An exposed β-strand edge poses two chemical problems at once. A partner has to satisfy its backbone amides and carbonyls, which would otherwise bond to water, while fitting side chains into the uneven surface on either side. In this case the edge belonged to a filamin-A-like protein, possibly a single domain of it, and the partner was a minibinder of 82 residues. Every structure and outcome here came from computation, and no binding was measured.

Target sequence: MPVFHSDASKVSSKGLGLKKAHPGRQNNFTINASQAGGNILYVGVYGPKGPCDEVSIKHIGHYNYNVNYVIKERGEHCLIVKWGEEHIPGSPFKVTT

Starting binder sequence: DDSGPVEILYPVIAFVGMGLLKVTLNVKDPNVSRERIERAALRVLSRFSEYRGRRFRLRSIKKERDEDTGSYYYDVLFELLQ

Predicted complex (target, then binder):
């Protein structure tokens, strides 16, 4: 069976986009899973009226990912980041505007 | 198993709307048929228990170029039907 051998607790994250977002602008954070074993990165950004439709995830080498998102609404957003089916440390992130 | 010429690197999933999922596939060979790209994206989703056995409607496949590296990737947008 296709079972990933990885540890989501070994995934690190950084960037202002994990804490604060500006409506109408790109908001950014990075994910480093180089110590976690191979898996699939999952990102969802949820605002007061539902999911954000502008999320871009790019692999930038050695299991590092650059994530950009754009929100359209003010108010607290929830940022879900998973390595495979498990939340990384800090997820779910509360993002203020 | 025809895992053939489509070599997918570092797949990612973004939840991008009510019942909408975007699967991003990085490919070494940018000359891949739409059918093979769709199948590869569905295989990525099937590795998740939440999506395994679920039905999806293909909404779009967009071939994109990374302006920084010049490499190609595909954004595959699905609607989750059930």
């Amino acid at each position: 069976m296709p079972v990933f051998h990885s540890d989501a607790s070994k995934v690190s994250s950084k960037g202002l986009g994990l804490k604060k977002a500006h409506p109408g602008r790109q908001n950014n954070f990075t994910i480093n899973a180089s110590q976690a074993g191979g898996n699939i990165l999952y990102v969802g950004v949820y605002g007061p009226k539902g999911p954000c439709d502008e999320v871009s995830i790019k692999h930038i080498g050695h299991y590092n990912y650059n994530v950009n998102y754009v929100i359209k609404e003010r108010g607290e957003h929830c940022l879900i980041v998973k390595w495979g089916e498990e939340h990384i440390p800090g997820s779910p992130f509360k993002v203020t505007t | 198993d025809d895992s053939g010429p489509v070599e997918i690197l570092y797949p990612v999933i973004a939840f991008v709307g009510m019942g909408l999922l975007k699967v991003t596939l990085n490919v070494k060979d940018p000359n891949v048929s739409r059918e093979r790209i769709e199948r590869a994206a569905l295989r990525v989703l099937s590795r998740f228990s939440e999506y395994r056995g679920r039905r999806f409607r293909l909404r779009s496949i967009k071939k994109e170029r990374d302006e920084d590296t010049g490499s190609y990737y595909y954004d595959v947008l699905f609607e989750l039907l059930q």

The binder's first strand ran along the target's edge, with the backbones of binder I13 and F15 hydrogen bonding to target L41 and V43. Binder V44 on the helix and F48 in the following loop covered target I40, while binder S49 reached target E85. All replacements were in the binder. Each design was made from the working design, the best so far and initially the starting sequence, and was compared with it.

P11K was expected to hurt badly. The proline had rested against target I40 just before the binder's first strand, and with lysine the binder could no longer be placed reliably. A flexible, charged side chain was probably a poor substitute for a rigid ring beside a hydrophobic residue.

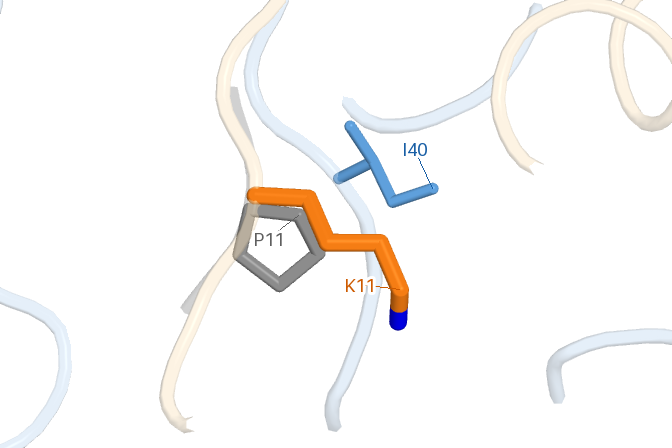
P11K beside target I40, with the old side chain in gray, the new one in orange and target residues in blue. These views use one predicted model apiece and draw its polar contacts as dashes; the discussion ignores those that don't recur across predictions.

R47L/F48Y was expected to hurt. On the helix, leucine added target M1 and P2 to the arginine's contact with F4. Tyrosine kept the phenylalanine's contacts with target I40, G84 and E85, reached Y42, and hydrogen bonded to the backbone of I40 and G84. These richer contacts did not explain the loss, and neither replacement could be blamed alone.

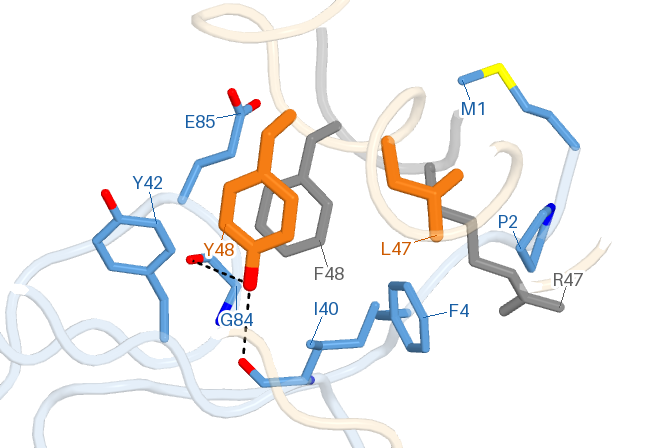
R47L/F48Y with target M1, P2, F4, I40, Y42, G84 and E85.

S49P was also expected to hurt. The loop serine had hydrogen bonded to target E85 through both its backbone and its side chain, whereas proline merely lay against that residue. Having neither an amide hydrogen nor a hydroxyl, proline could donate nothing to the glutamate, which probably accounted for the loss.

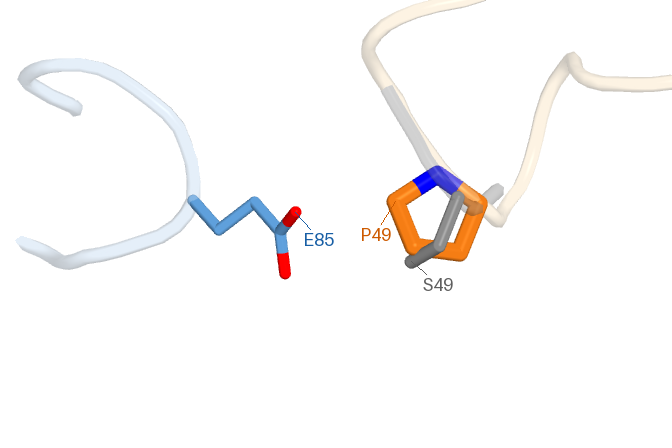
S49P next to target E85.

Little change was predicted for I13V/F48M. Valine preserved the backbone pairing and the contact with target Y42 but no longer reached I40. Methionine touched target I40 and Y42, giving up G84 and E85. New backbone bonds joined binder P11 to target L41 and binder G17 to target C52, so gains and losses may have cancelled.

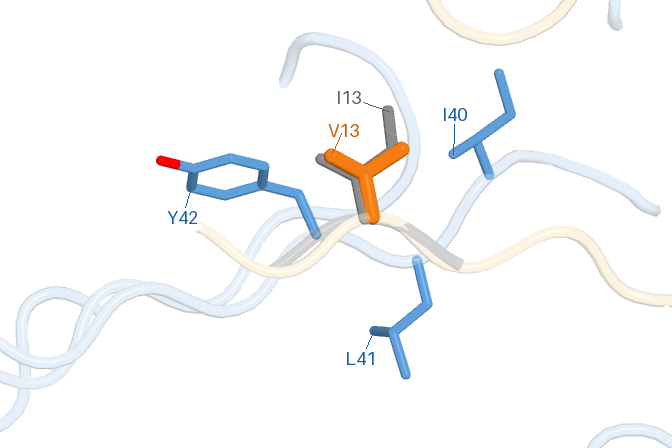
I13V among target I40, L41 and Y42.

The pair S49P/Y72W was expected to hurt. Proline again removed the hydrogen bonds to target E85, and binder F48 lost touch with that glutamate too. Position 72, on the binder's fourth strand, had no lasting target contact as either aromatic residue. The earlier result with proline alone made it the likelier cause.

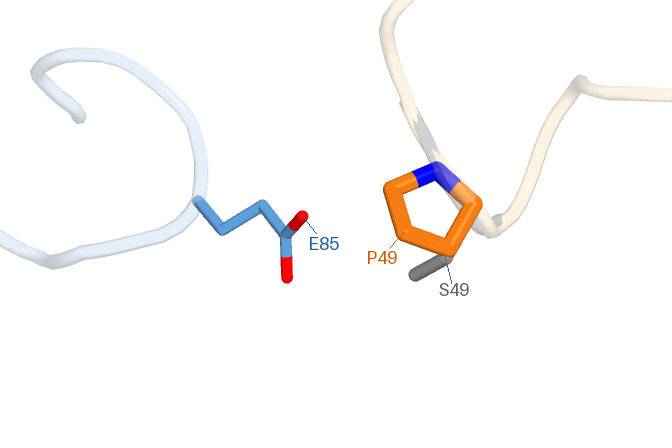
S49P and target E85 in the S49P/Y72W design.

S49G/Y51H was expected to hurt as well. Glycine retained the backbone hydrogen bond to target E85 but lacked the hydroxyl for the side-chain bond. Histidine, like the tyrosine before it, only grazed target Y42, and binder G17 gained a backbone bond to target C52. The result suggested that the serine hydroxyl mattered, although the histidine could have contributed.

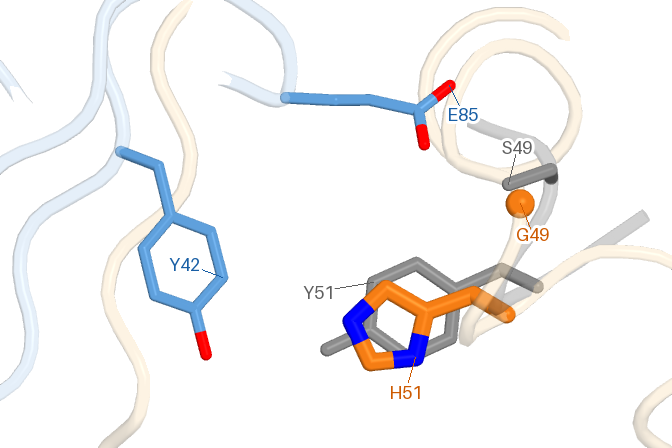
S49G/Y51H with target Y42 and E85.

V12S was expected to help, and it became the working design. The valine, on the first strand, had touched target L41, I57 and Y65, and serine kept L41 and I57. Binder V16 lost contact with target D53, but binder F48 reached target Y42, and backbone bonds formed from binder P11 to target L41 and from binder G17 to target C52. Removing a branch next to the backbone may have let the strand settle along a longer stretch of the edge.

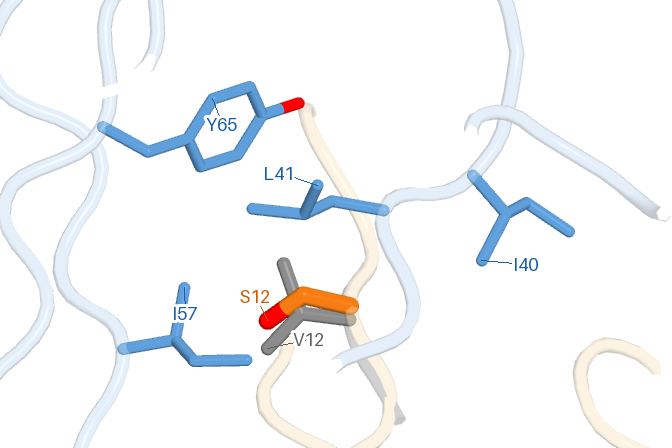
V12S among target I40, L41, I57 and Y65.

A14Y/F15W was expected to hurt severely. Binder A14 had sat against target V55, while F15 had bonded to the backbone of target V43 and touched Y46 and P51. Both larger rings only brushed V43, with tryptophan also grazing C52. The backbone bond at position 15 vanished, along with the contacts that V12S had brought to binder P11, G17 and F48. Together, the rings probably pried the strand away.

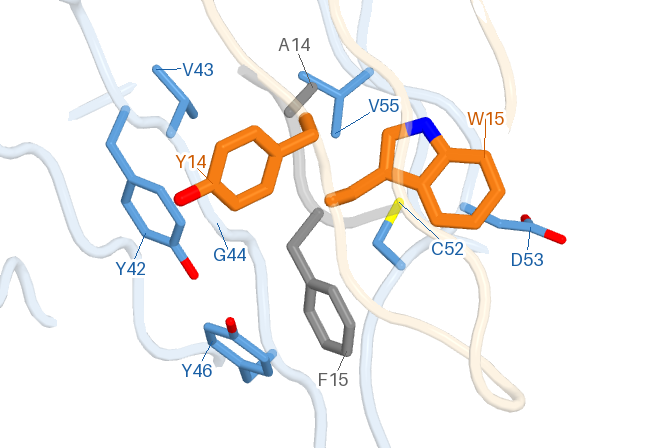
A14Y/F15W with target Y42, V43, G44, Y46, C52, D53 and V55.

Y10Q/Y51F, in two binder loops, was expected to hurt. Glutamine met the same target residues as the tyrosine then did, H59, Y63 and Y65, and phenylalanine stayed against target Y42. Yet the gains at binder P11, G17 and F48 disappeared again. Glutamine may have suited the aromatic cluster less well than a ring, though the hydroxyl lost at position 51 could also have mattered.

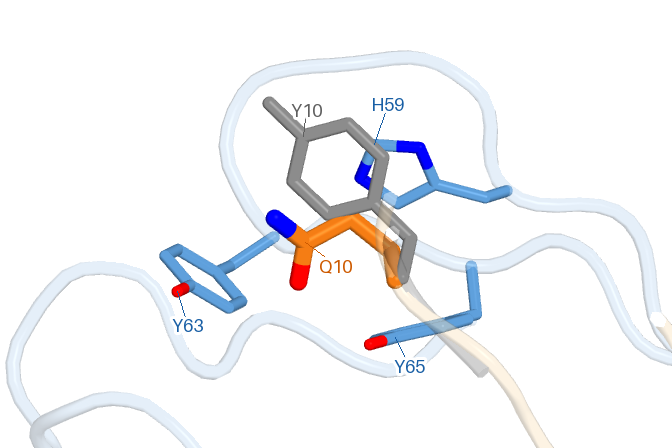
Y10Q facing target H59, Y63 and Y65.

R47N was expected to make little difference. In the working design the arginine lay against target I40. Asparagine kept that contact and added target P2 and F4, while binder R52 reached target M1. These additions near the target's N-terminus brought no evident benefit.

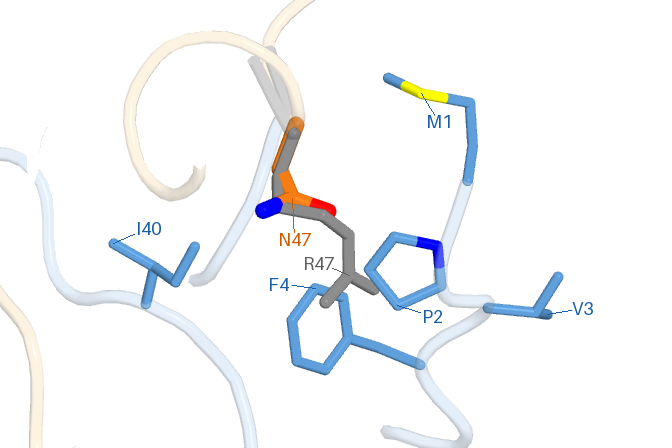
R47N with target M1, P2, V3, F4 and I40.

The prediction for R47I was likewise neutral. Isoleucine touched target P2, F4 and I40, and binder R52 again met target M1. Since charged, polar and hydrophobic side chains fared alike, this helix position appeared to demand little.

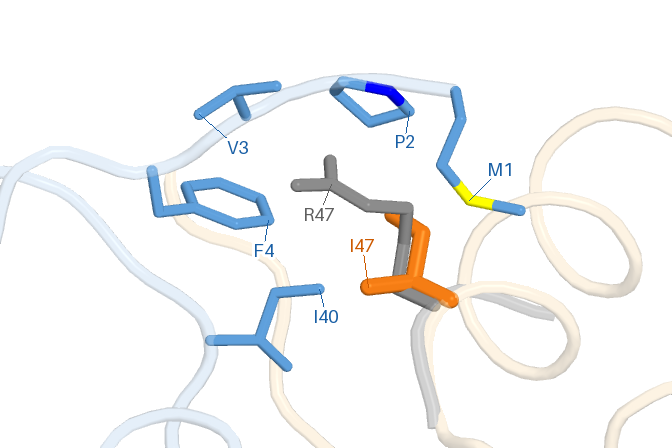
R47I near target M1, P2, V3, F4 and I40.

M18V/S71E was expected to help, and both replacements entered the working design. In the loop after the first strand, methionine had only skimmed target P51, whereas valine settled against it. Binder V16 regained target D53, although binder G17 lost its backbone bond to target C52. Position 71, on the fourth strand, had no persistent target contact before or after. A compact hydrophobic group against the proline ring was a plausible explanation, but an indirect effect of the glutamate could not be excluded.

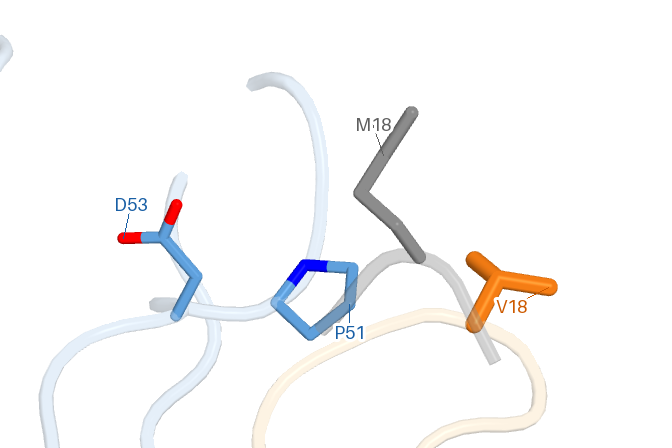
M18V with target P51 and D53.

P11M/S12G was expected to hurt greatly. Methionine preserved the proline's contact with target I40 and its backbone bond to L41, but glycine kept only a faint touch on L41 and I57, which serine had met firmly, and on I40. Losing a proline and gaining a glycine probably loosened the entry to the strand, though their effects were not separated.

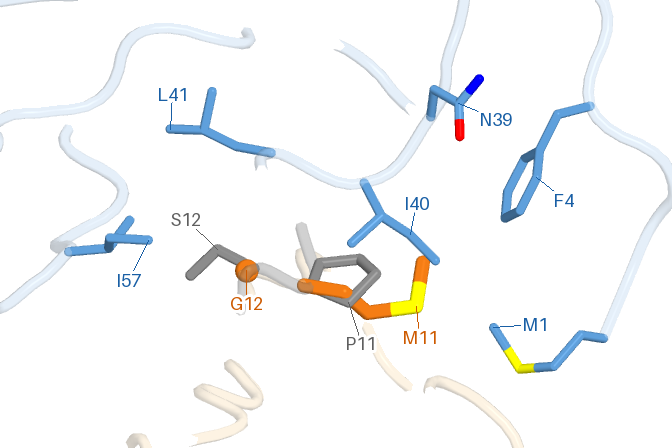
P11M/S12G with target M1, F4, N39, I40, L41 and I57.

A14I was expected to hurt. Alanine had touched only target V55, and isoleucine extended to S56 and I57. More contact evidently did not mean a better fit. Taken with the earlier tyrosine, this suggested that the middle of the strand had room for little more than a methyl group here.

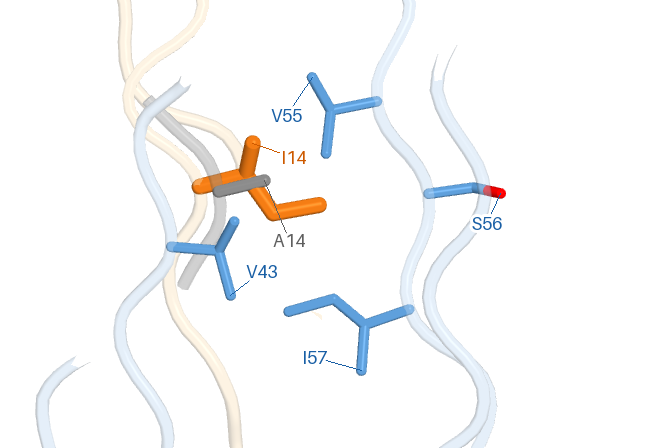
A14I against target V43, V55, S56 and I57.

V16A, too, was expected to hurt. Valine had lain against target D53, whereas alanine only just reached C52 and D53. This end of the strand seemed to need enough side chain to meet the target, and alanine's weaker preference for β structure may have added to the cost.

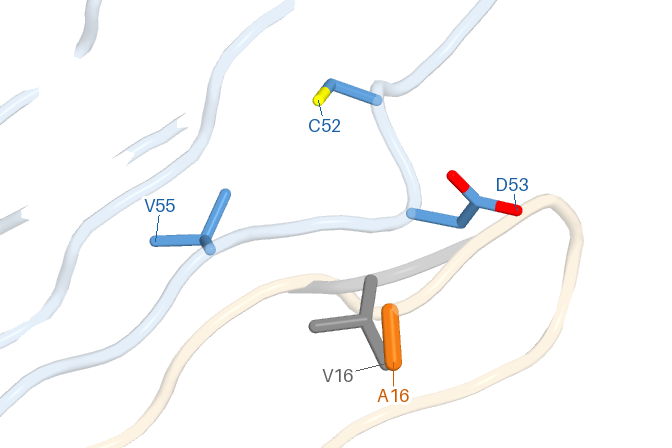
V16A near target C52, D53 and V55.

I13L/V16F was expected neither to help nor to hurt. Leucine kept the backbone pairing and target Y42 but lost I40, and phenylalanine exchanged target D53 for E54 and V55. Binder F15 left target P51, gaining Y42 and a backbone bond to V45. The strand apparently accommodated this pair by trading contacts.

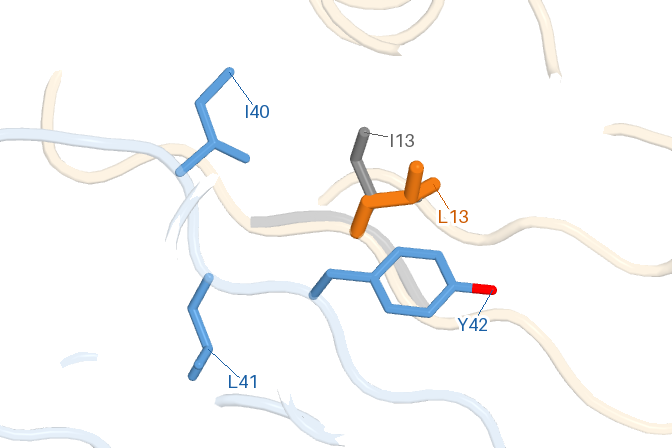
I13L with target I40, L41 and Y42 in the I13L/V16F design.

F15V was expected to help and was carried into the working design. Valine retained the phenylalanine's backbone bond to target V43 and its contacts with Y46 and P51, and it added Y42 and G44. Binder A14 also reached target I57. The smaller, strand-favoring residue probably let the binder lie closer over the target glycine, consistent with the poor showing of the design containing tryptophan here.

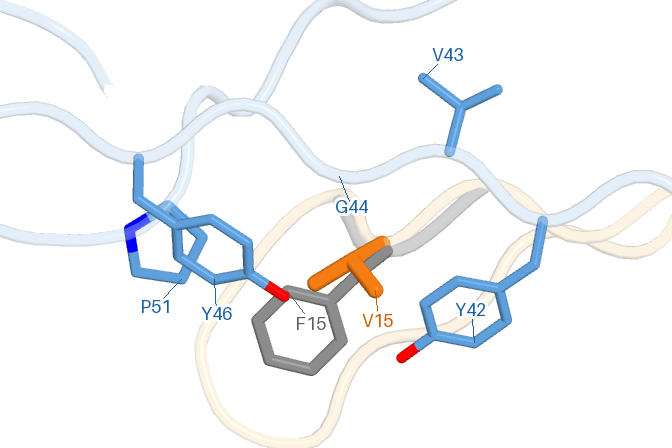
F15V among target Y42, V43, G44, Y46 and P51.

No appreciable change was expected from S12L/R47N. Leucine added target Y65 to the serine's contacts with L41 and I57, and asparagine added target F4 to the arginine's contact with I40. In exchange, binder Y10 lost target Y65 and binder V15 lost target P51. Because R47N alone had been neutral earlier, position 12 seemed able to accept leucine, so serine's advantage over valine was unlikely to be simply a matter of size or polarity.

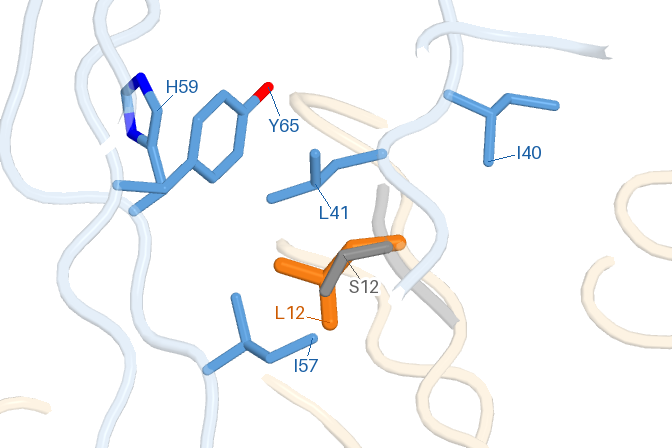
S12L with target I40, L41, I57, H59 and Y65.

D66S was expected to leave binding about the same. The aspartate, on the binder's third strand, had formed a salt bridge with target K58. Serine lost it and only grazed target H59, while binder T69 picked up target I60. The peripheral ion pair may have been worth little in competition with water, or the new contact may have compensated.

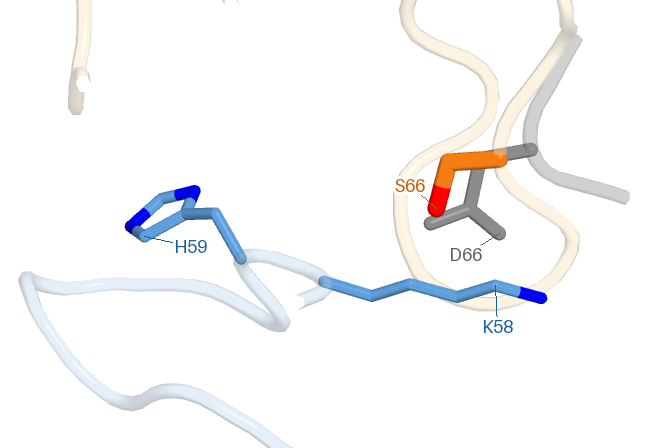
D66S beside target K58 and H59.

The best design overall carried V12S/F15V/M18V/S71E. It was predicted to bind far better than the starting design, and its interface was modelled with confidence.

Final binder sequence: DDSGPVEILYPSIAVVGVGLLKVTLNVKDPNVSRERIERAALRVLSRFSEYRGRRFRLRSIKKERDEDTGEYYYDVLFELLQ

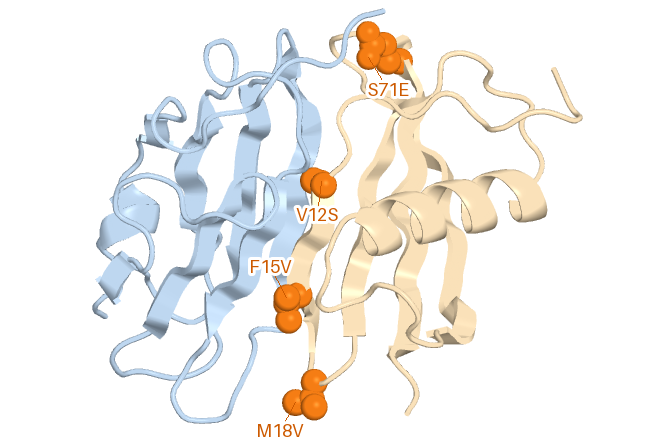
The whole final complex, with the target in pale blue, the binder in pale orange and the side chains that differ from the start as orange spheres.

For this target, the predictions favored a closely fitted strand, with the backbones of binder residues 11, 13 and 15 bonded to target L41 and V43. They favored a rigid proline at binder position 11, an aliphatic residue at 13, alanine at 14 against target V55 and I57, and compact valine at 15 over target G44. Serine served well at 12, and leucine appeared acceptable. Position 16 needed more than alanine, while valine at 18 met target P51, though it was tried only together with S71E.

Around that strand, the favored arrangement placed binder Y10 against the target's H59, Y63 and Y65, hydrophobic binder residues 44 and 48 over target I40, and binder S49 as a hydrogen bond donor to target E85. Binder position 47 and the salt bridge from D66 offered room for variation. The predictions argued against lysine at 11, proline at 49, added bulk at 14 and 15, and the flexible pairing of methionine and glycine at 11 and 12. Extra contacts alone were a poor guide to which designs they preferred.